# Redesigning a nanobody loop against an ATP-dependent DNA ligase

The target is an ATP-dependent DNA ligase from Amycolatopsis, possibly one domain of it.

Target sequence: MSERRPAFVLHEHWRPRHHFDLRLEEDGVLRSWAVPRGLPPDPAENRLAVAVPDHALDHLAYEDETKKVADTGWWEEHDRTAKRILFTLHGRAGAVRYALIRTARDWLLHRTQDQPTP

Starting binder, a nanobody (both chains are numbered sequentially as shown): DVQLVESGGGLVQAGGSLRVSCAASGRTGLINAMGWFRQAPGKEREFVAAIILKDDKTYYADSVKGRFTISRDSAKNTVYLQMNSLKPEDTAVYYCAASLALLTPNVTNPNMYNYWGQGTQVTVSS

Here is the predicted structure of the unmutated complex.
């Protein structure tokens, strides 16, 4: 039986202005958040994430003059509630664990203190 | 969804040859690359070879260059690994893998591969 590792992509995008899009494969689509400042570099800095409409799976590898794949690989969920998704991105440079945390209007993306061993 | 099925593994004497195959089925139009990894007991899974489906560019681990050849039959959605001049250290379970995303520059990174087969055993006797 084939093993499946759901995909993720981090797009870097320059229209209408510079930002990033985090997309997580789930249920045959790409669940998507705009992350204007990109993924947080450390636990002290949470970053805005704005939920946007789902995208089709063929968007995983999509690039054009204004949109590039900044990172890609697979992701795994560790915990999920209505207000929080704890997950790990397994990207080009290795594994990094994050939480998406629902706020009143949007989400926050947080790099967790505890990280998987390199 | 994509399914990968390996075949062609077996027992072969050192110096011999073996061809393993990987048939992809399902929504194969989303696949950008296919490759082979192997895992010997007690060792980490290691990269063997990959082919980029857009341009048929191939990549090989240093340990297999000149001995192994990856190829494909696009009409059958099948990828092959021809293994020549086999050595006992080639003994491993060989896994087929497929990637949905662009792999350049990281074709050797198992994190780039989203579908994996069950593996086929290759045993090289001395």

Nothing described here was made or tested in a laboratory; the structures and the binding effects are all computed predictions.

## N114Y

The first candidate carries the mutation N114Y in CDR3, the binder's longest loop at this interface. In the starting design, which serves as the first reference, binder N114 pairs backbone to backbone with target R5, and its side chain also hydrogen-bonds to the R5 backbone. The candidate scores far below the reference, which stays unchanged. The model gives no reliable placement for Y114, so its new contacts cannot be read. A plausible reason is that a bulky aromatic ring is a poor substitute for a compact amide in this spot.

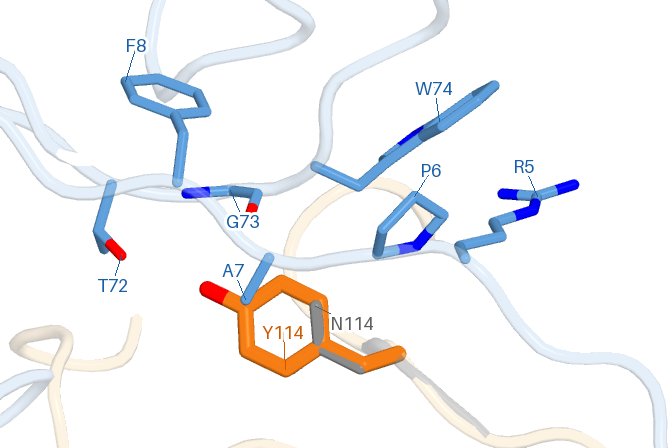
N114Y laid onto the earlier design's pose, with the old side chain in gray, the new one in orange and target residues including R5, A7 and W74 in blue. Here and below, any dashes link polar atoms that lie close in one sampled model; the text goes by what most predictions agree on, which may be fewer bonds.

## L100V

This mutation trims a CDR3 leucine to valine. In the reference, still the starting design, binder L100 rests against target L60, a nonpolar contact between two leucines. The candidate is expected to be a much weaker binder, and the reference is kept. The position of V100 is too uncertain to assign contacts. Valine is just as nonpolar but smaller, so lost reach toward L60 may be the problem.

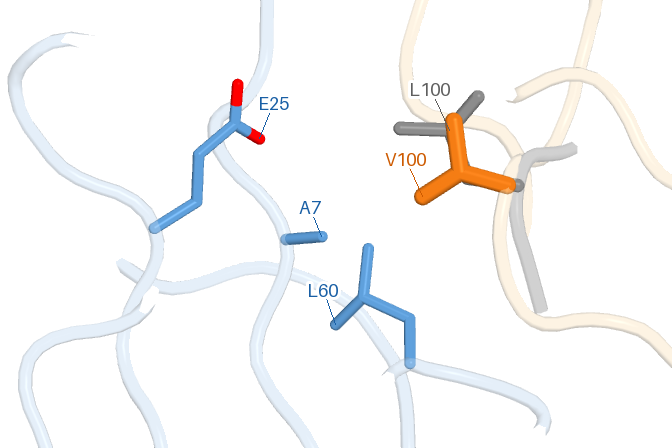
L100V in CDR3, shown with target residues A7, E25 and L60.

## N111R

Binder N111 is among the busiest residues of CDR3. Its side chain hydrogen-bonds to target W74 and to the backbone of G91, and it also lies against W74 and H90. N111R exchanges this small neutral amide for a long, positively charged side chain. By the model, the candidate is far less likely to bind, so the starting design remains the reference. No trustworthy placement emerges for R111. The added size and charge probably do not suit a site fitted to asparagine, particularly with target R92 nearby.

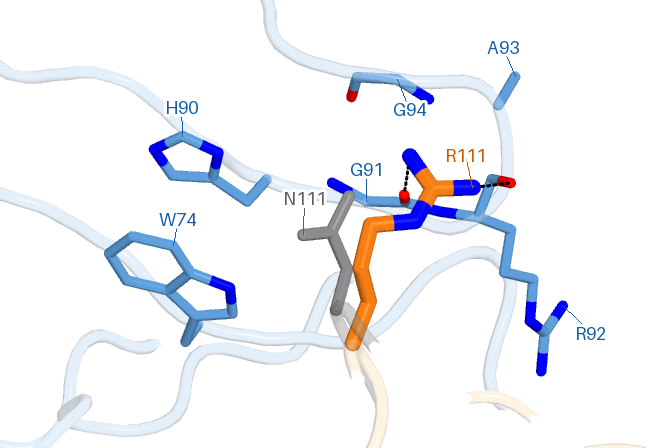
N111R in CDR3, shown with target residues W74, H90, G91 and R92.

## N109Y

The next mutation is N109Y, also in CDR3. In the unchanged reference, the side chain of binder N109 hydrogen-bonds to the backbone of target R92. The mutation is predicted to be strongly deleterious, and the reference does not move. Where Y109 would sit is unresolved, so the fate of that hydrogen bond is unknown. Tyrosine is polar too, but much larger, and its bulk may be what the site cannot take.

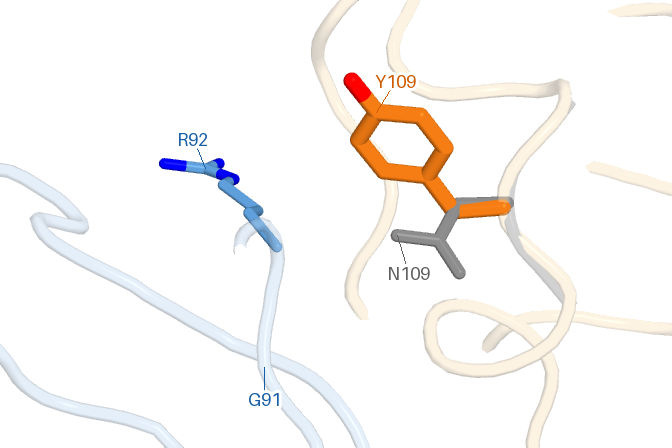
N109Y in CDR3, shown with target residues G91 and R92.

## T104F

Binder T104 lies at the edge of the interface, making only slight contact with target R92. T104F puts a large, nonpolar ring there. The candidate is a poorer predicted binder, by a plain margin rather than a large one, and the starting design is retained. F104 holds no lasting contact with the target. Elsewhere, binder Q3 gains a hydrogen bond to target S2, and binder Q118 gains one to the backbone of M1. These gains run against the outcome, so the contacts do not explain it.

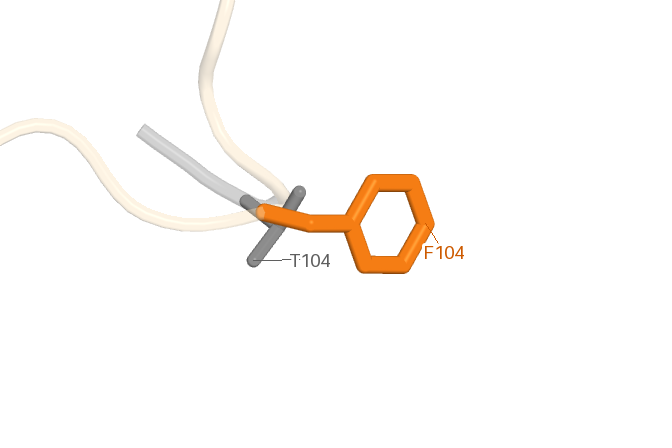
T104F in CDR3, with no target residue close enough to be drawn.

## Y115N

At the end of CDR3, binder Y115 hydrogen-bonds to target R4 and lies against it. Y115N keeps a polar group but removes the aromatic ring. The candidate scores far below the reference, which is still the starting design. N115 has no dependable modelled position. The likely loss is the broad surface of the ring beside the arginine, which a short amide cannot supply.

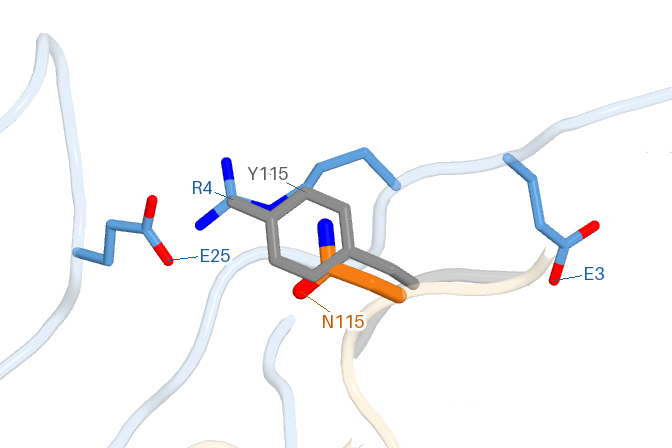
Y115N in CDR3, shown with target residues E3, R4 and E25.

## A101L

Binder A101 is a small CDR3 residue touching target T72. A101L enlarges it while keeping it nonpolar. This candidate is expected to be a stronger binder by a plain margin, and it becomes the new reference, so L101 is carried forward. L101 now reaches L60 and G73 as well as T72. Its neighbor L102 gains contact with target V69, while binder M112 gives up its contact with G91. The simplest inference is that the larger nonpolar side chain covers more of the target surface near L60.

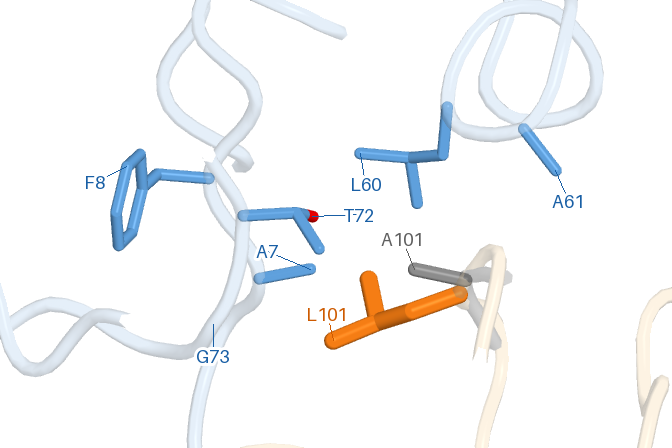
A101L in CDR3, shown with target residues L60, A61, T72 and G73.

## N106L

With L101 in place, the next mutation is N106L. Binder N106 sits against target R92, near the middle of CDR3. The candidate is less likely to bind, by the model, and the reference carrying A101L stands. L106 still touches R92, so contact alone does not separate the two designs. One possible reason is that a purely aliphatic side chain is a poor partner for a charged arginine.

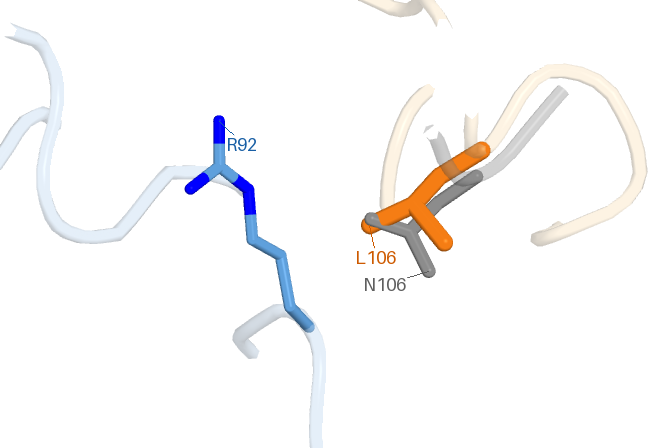
N106L in CDR3, shown with target residue R92.

## L100F

L100F returns to the leucine that rests on target L60, this time exchanging it for a larger, aromatic side chain. It is predicted to be strongly deleterious, leaving the A101L design as the reference. F100 still meets L60, but the surroundings change. Binder L4 loses a backbone hydrogen bond to target S2, and N109 loses its hydrogen bond to the R92 backbone. The backbone of L102 gains a hydrogen bond to R92, and a like-charge approach between binder R45 and target R5 disappears. The extra bulk may disturb the neighboring contacts even though the one with L60 survives.

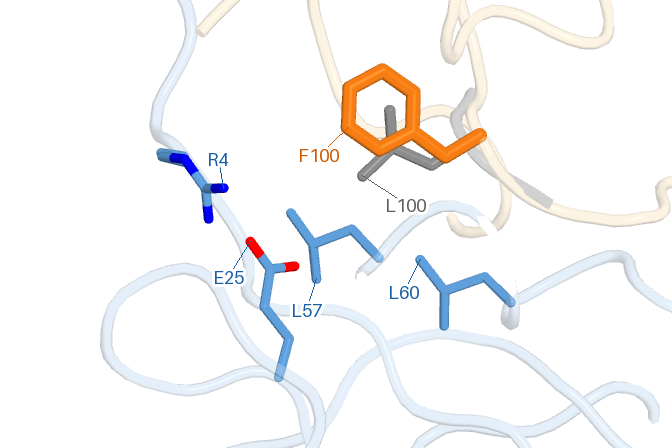
L100F in CDR3, shown with target residues R4, E25, L57 and L60.

## N114Y, with L101 in place

N114Y is now tried in the reference that carries A101L. Binder N114 still has both its backbone pairing with target R5 and its side-chain hydrogen bond to the R5 backbone. The candidate again scores far lower, and the reference is unchanged. Y114 once more lacks a reliable placement. The change at position 101 does not rescue the mutation, which fits the idea that tyrosine is too bulky for position 114.

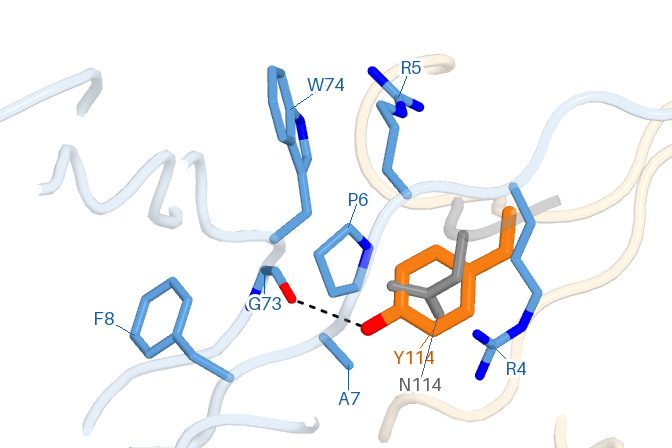
N114Y in the design carrying A101L, shown with target residues R4, R5, A7 and W74.

## L101P

This mutation replaces the newly introduced leucine with proline. In the reference, binder L101 covers target L60, T72 and G73. The candidate is a far poorer predicted binder, so L101 stays. P101 makes only marginal contact with L60 and A61. Binder L103 picks up A61 and E63, but L102 loses A61, and L30 in CDR1 loses both L57 and D58. Proline is smaller than leucine and stiffens the chain, which may account for both the local loss and the wider rearrangement.

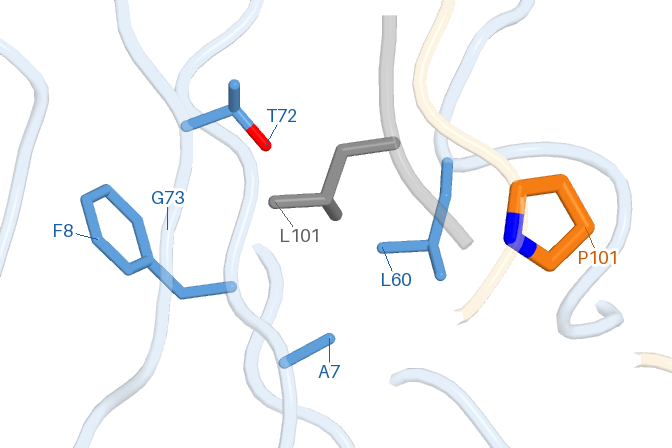
L101P in CDR3, shown with target residues A7, L60, T72 and G73.

## N114L

N114L tests a nonpolar side chain of moderate size where binder N114 hydrogen-bonds to the backbone of target R5. The candidate is expected to be a much weaker binder, and the A101L design remains the reference. L114 settles against A7, and both hydrogen-bonding links to R5 are gone. Binder N111 also loses its hydrogen bond and its packing to W74, while the like-charge approach of R45 to R5 disappears. Leucine's side chain cannot hydrogen-bond, so the new nonpolar contact probably does not repay what is lost.

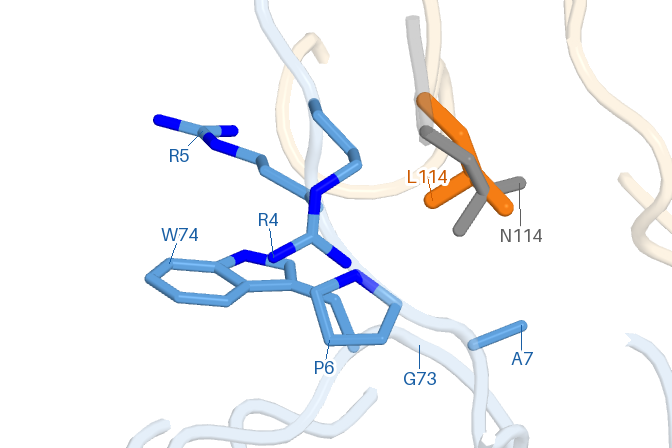
N114L in CDR3, shown with target residues R4, R5, A7 and W74.

## M112I

In the current reference, binder M112 lies against target T72 and R92. M112I keeps the position nonpolar but replaces a long, flexible side chain with a shorter, branched one. The candidate falls far below the reference, which is kept. I112 has no lasting contact with the target. Shorter reach is the likeliest reason, since the nonpolar character is preserved.

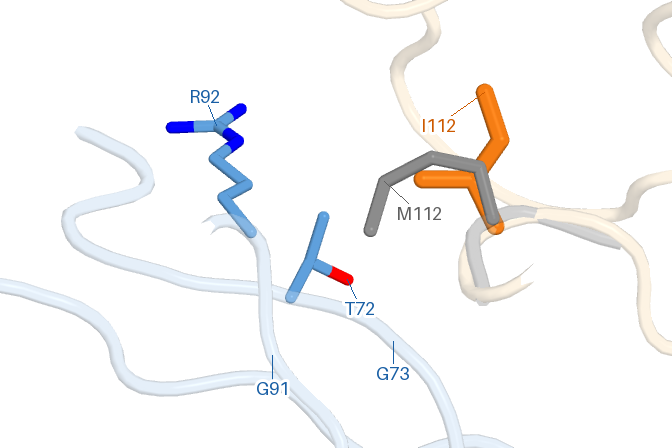
M112I in CDR3, shown with target residues T72, G73, G91 and R92.

## Y115K

Y115K places a positive charge where the tyrosine hydrogen-bonds to target R4 and lies against it. It is predicted to be strongly deleterious, and the reference still differs from the start only by A101L. K115 cannot be placed with confidence. Lysine lacks the aromatic ring and brings a charge that should repel R4; either could contribute.

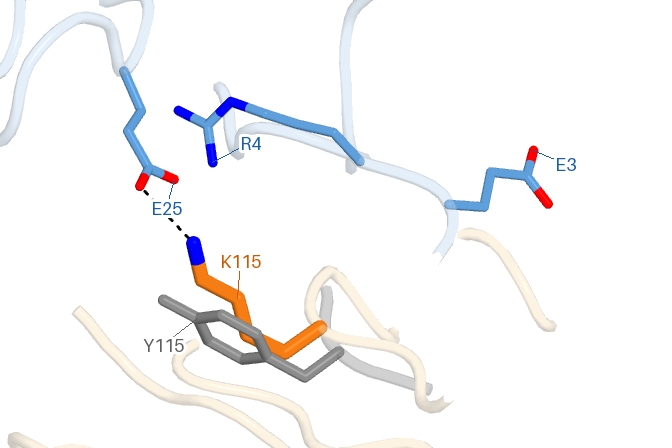
Y115K in CDR3, shown with target residues E3, R4 and E25.

## P110T

Binder P110 makes only slight contact with target R5. P110T exchanges the rigid proline for a small polar residue. The candidate is a better predicted binder by a plain margin, and the reference now carries A101L + P110T. The backbone of T110 forms a hydrogen bond to R5, and the like-charge approach between binder R45 and R5 is no longer present. Either change could help; threonine constrains the chain less than proline, which may allow the new contact.

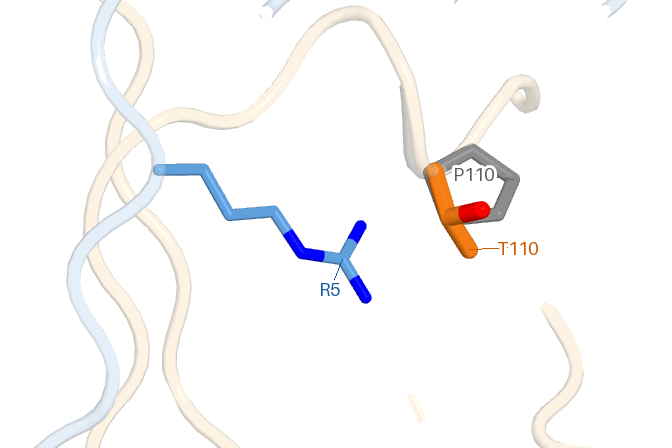
P110T in CDR3, shown with target residue R5.

## N106Y

Position 106 is revisited with an aromatic side chain. In the updated reference, binder N106 both hydrogen-bonds to target R92 and lies against it. N106Y scores above the reference by a plain margin and is carried forward, giving A101L + P110T + N106Y. Y106 keeps the packing against R92 but not the hydrogen bond. The backbone bond from T110 to R5 and the bond from Q118 to the M1 backbone are also lost. The gain therefore comes despite fewer hydrogen bonds, perhaps because an aromatic ring suits the charged arginine better than leucine or asparagine does.

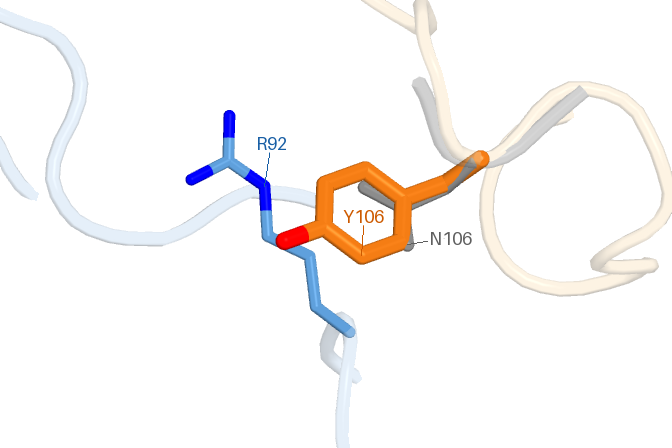
N106Y in CDR3, shown with target residue R92.

## M112N

M112N replaces the methionine resting on target T72 and R92 with a shorter, polar side chain. The candidate is far less likely to bind, by the model, and the reference keeps M112. N112 makes only faint contact with T72 and R92, although the backbone of L102 gains a hydrogen bond to R92. Losing methionine's length and nonpolar surface probably matters more than that gain.

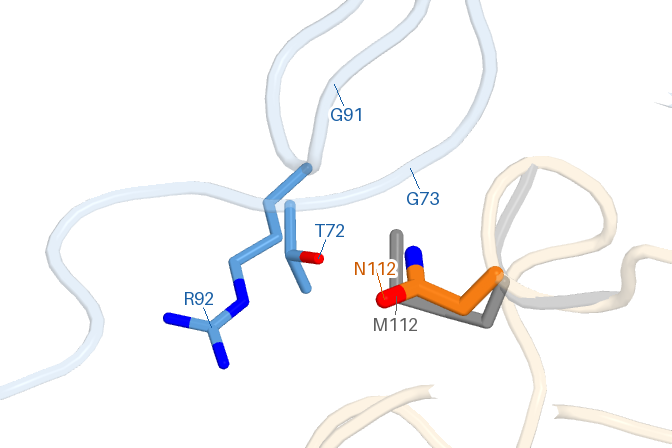
M112N in CDR3, shown with target residues T72, G73, G91 and R92.

## The best design: A101L + P110T + N106Y

The best candidate combines these three mutations and scores far above the starting design.

Final binder sequence: DVQLVESGGGLVQAGGSLRVSCAASGRTGLINAMGWFRQAPGKEREFVAAIILKDDKTYYADSVKGRFTISRDSAKNTVYLQMNSLKPEDTAVYYCAASLLLLTPYVTNTNMYNYWGQGTQVTVSS

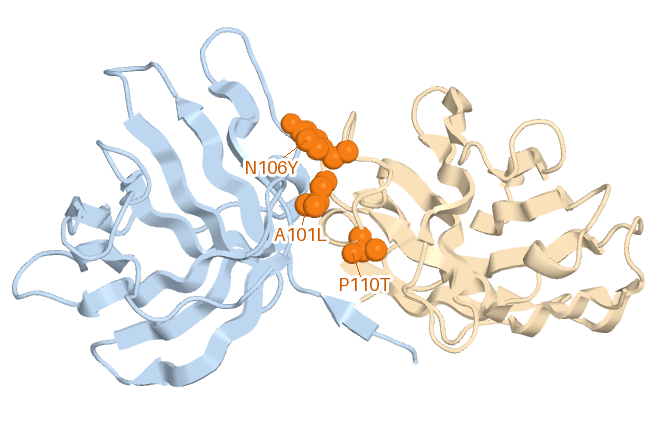
The whole final complex, with the target in pale blue, the binder in pale orange and the side chains that differ from the start as orange spheres.

## What this target wants from a binder

The predictions favor a CDR3 that joins a nonpolar patch to a set of precise polar contacts. Around target L60 and T72, leucine is the best choice tried at binder positions 100 and 101. At 100, both a smaller valine and a larger phenylalanine fare far worse, so touching L60 is not enough; size matters. At 101, leucine beats both alanine and proline. Methionine at 112 completes this region, and neither a shorter nonpolar nor a shorter polar replacement holds its contacts.

Asparagine is favored at 109, 111 and 114, where its side chain reaches the target backbone at R92, G91 and R5 respectively. The larger replacements tried at these positions all score far lower, so bulk is best avoided there, as is added positive charge at 111.

Near the target's arginines, aromatic side chains look useful. Tyrosine is preferred over asparagine and lysine beside R4 at position 115, and over asparagine and leucine beside R92 at position 106. Threonine is favored over proline at 110, but its hydrogen bond to R5 is absent from the final model, so the cause of that benefit remains uncertain. Phenylalanine at 104 is disfavored without a clear reason.

Other contacts in the final model were never varied: binder D1 forms a salt bridge with R4, L30 lies against L57 and D58, and W116 pairs through its backbone with E3. They are sensible to preserve, but their importance is untested even by prediction.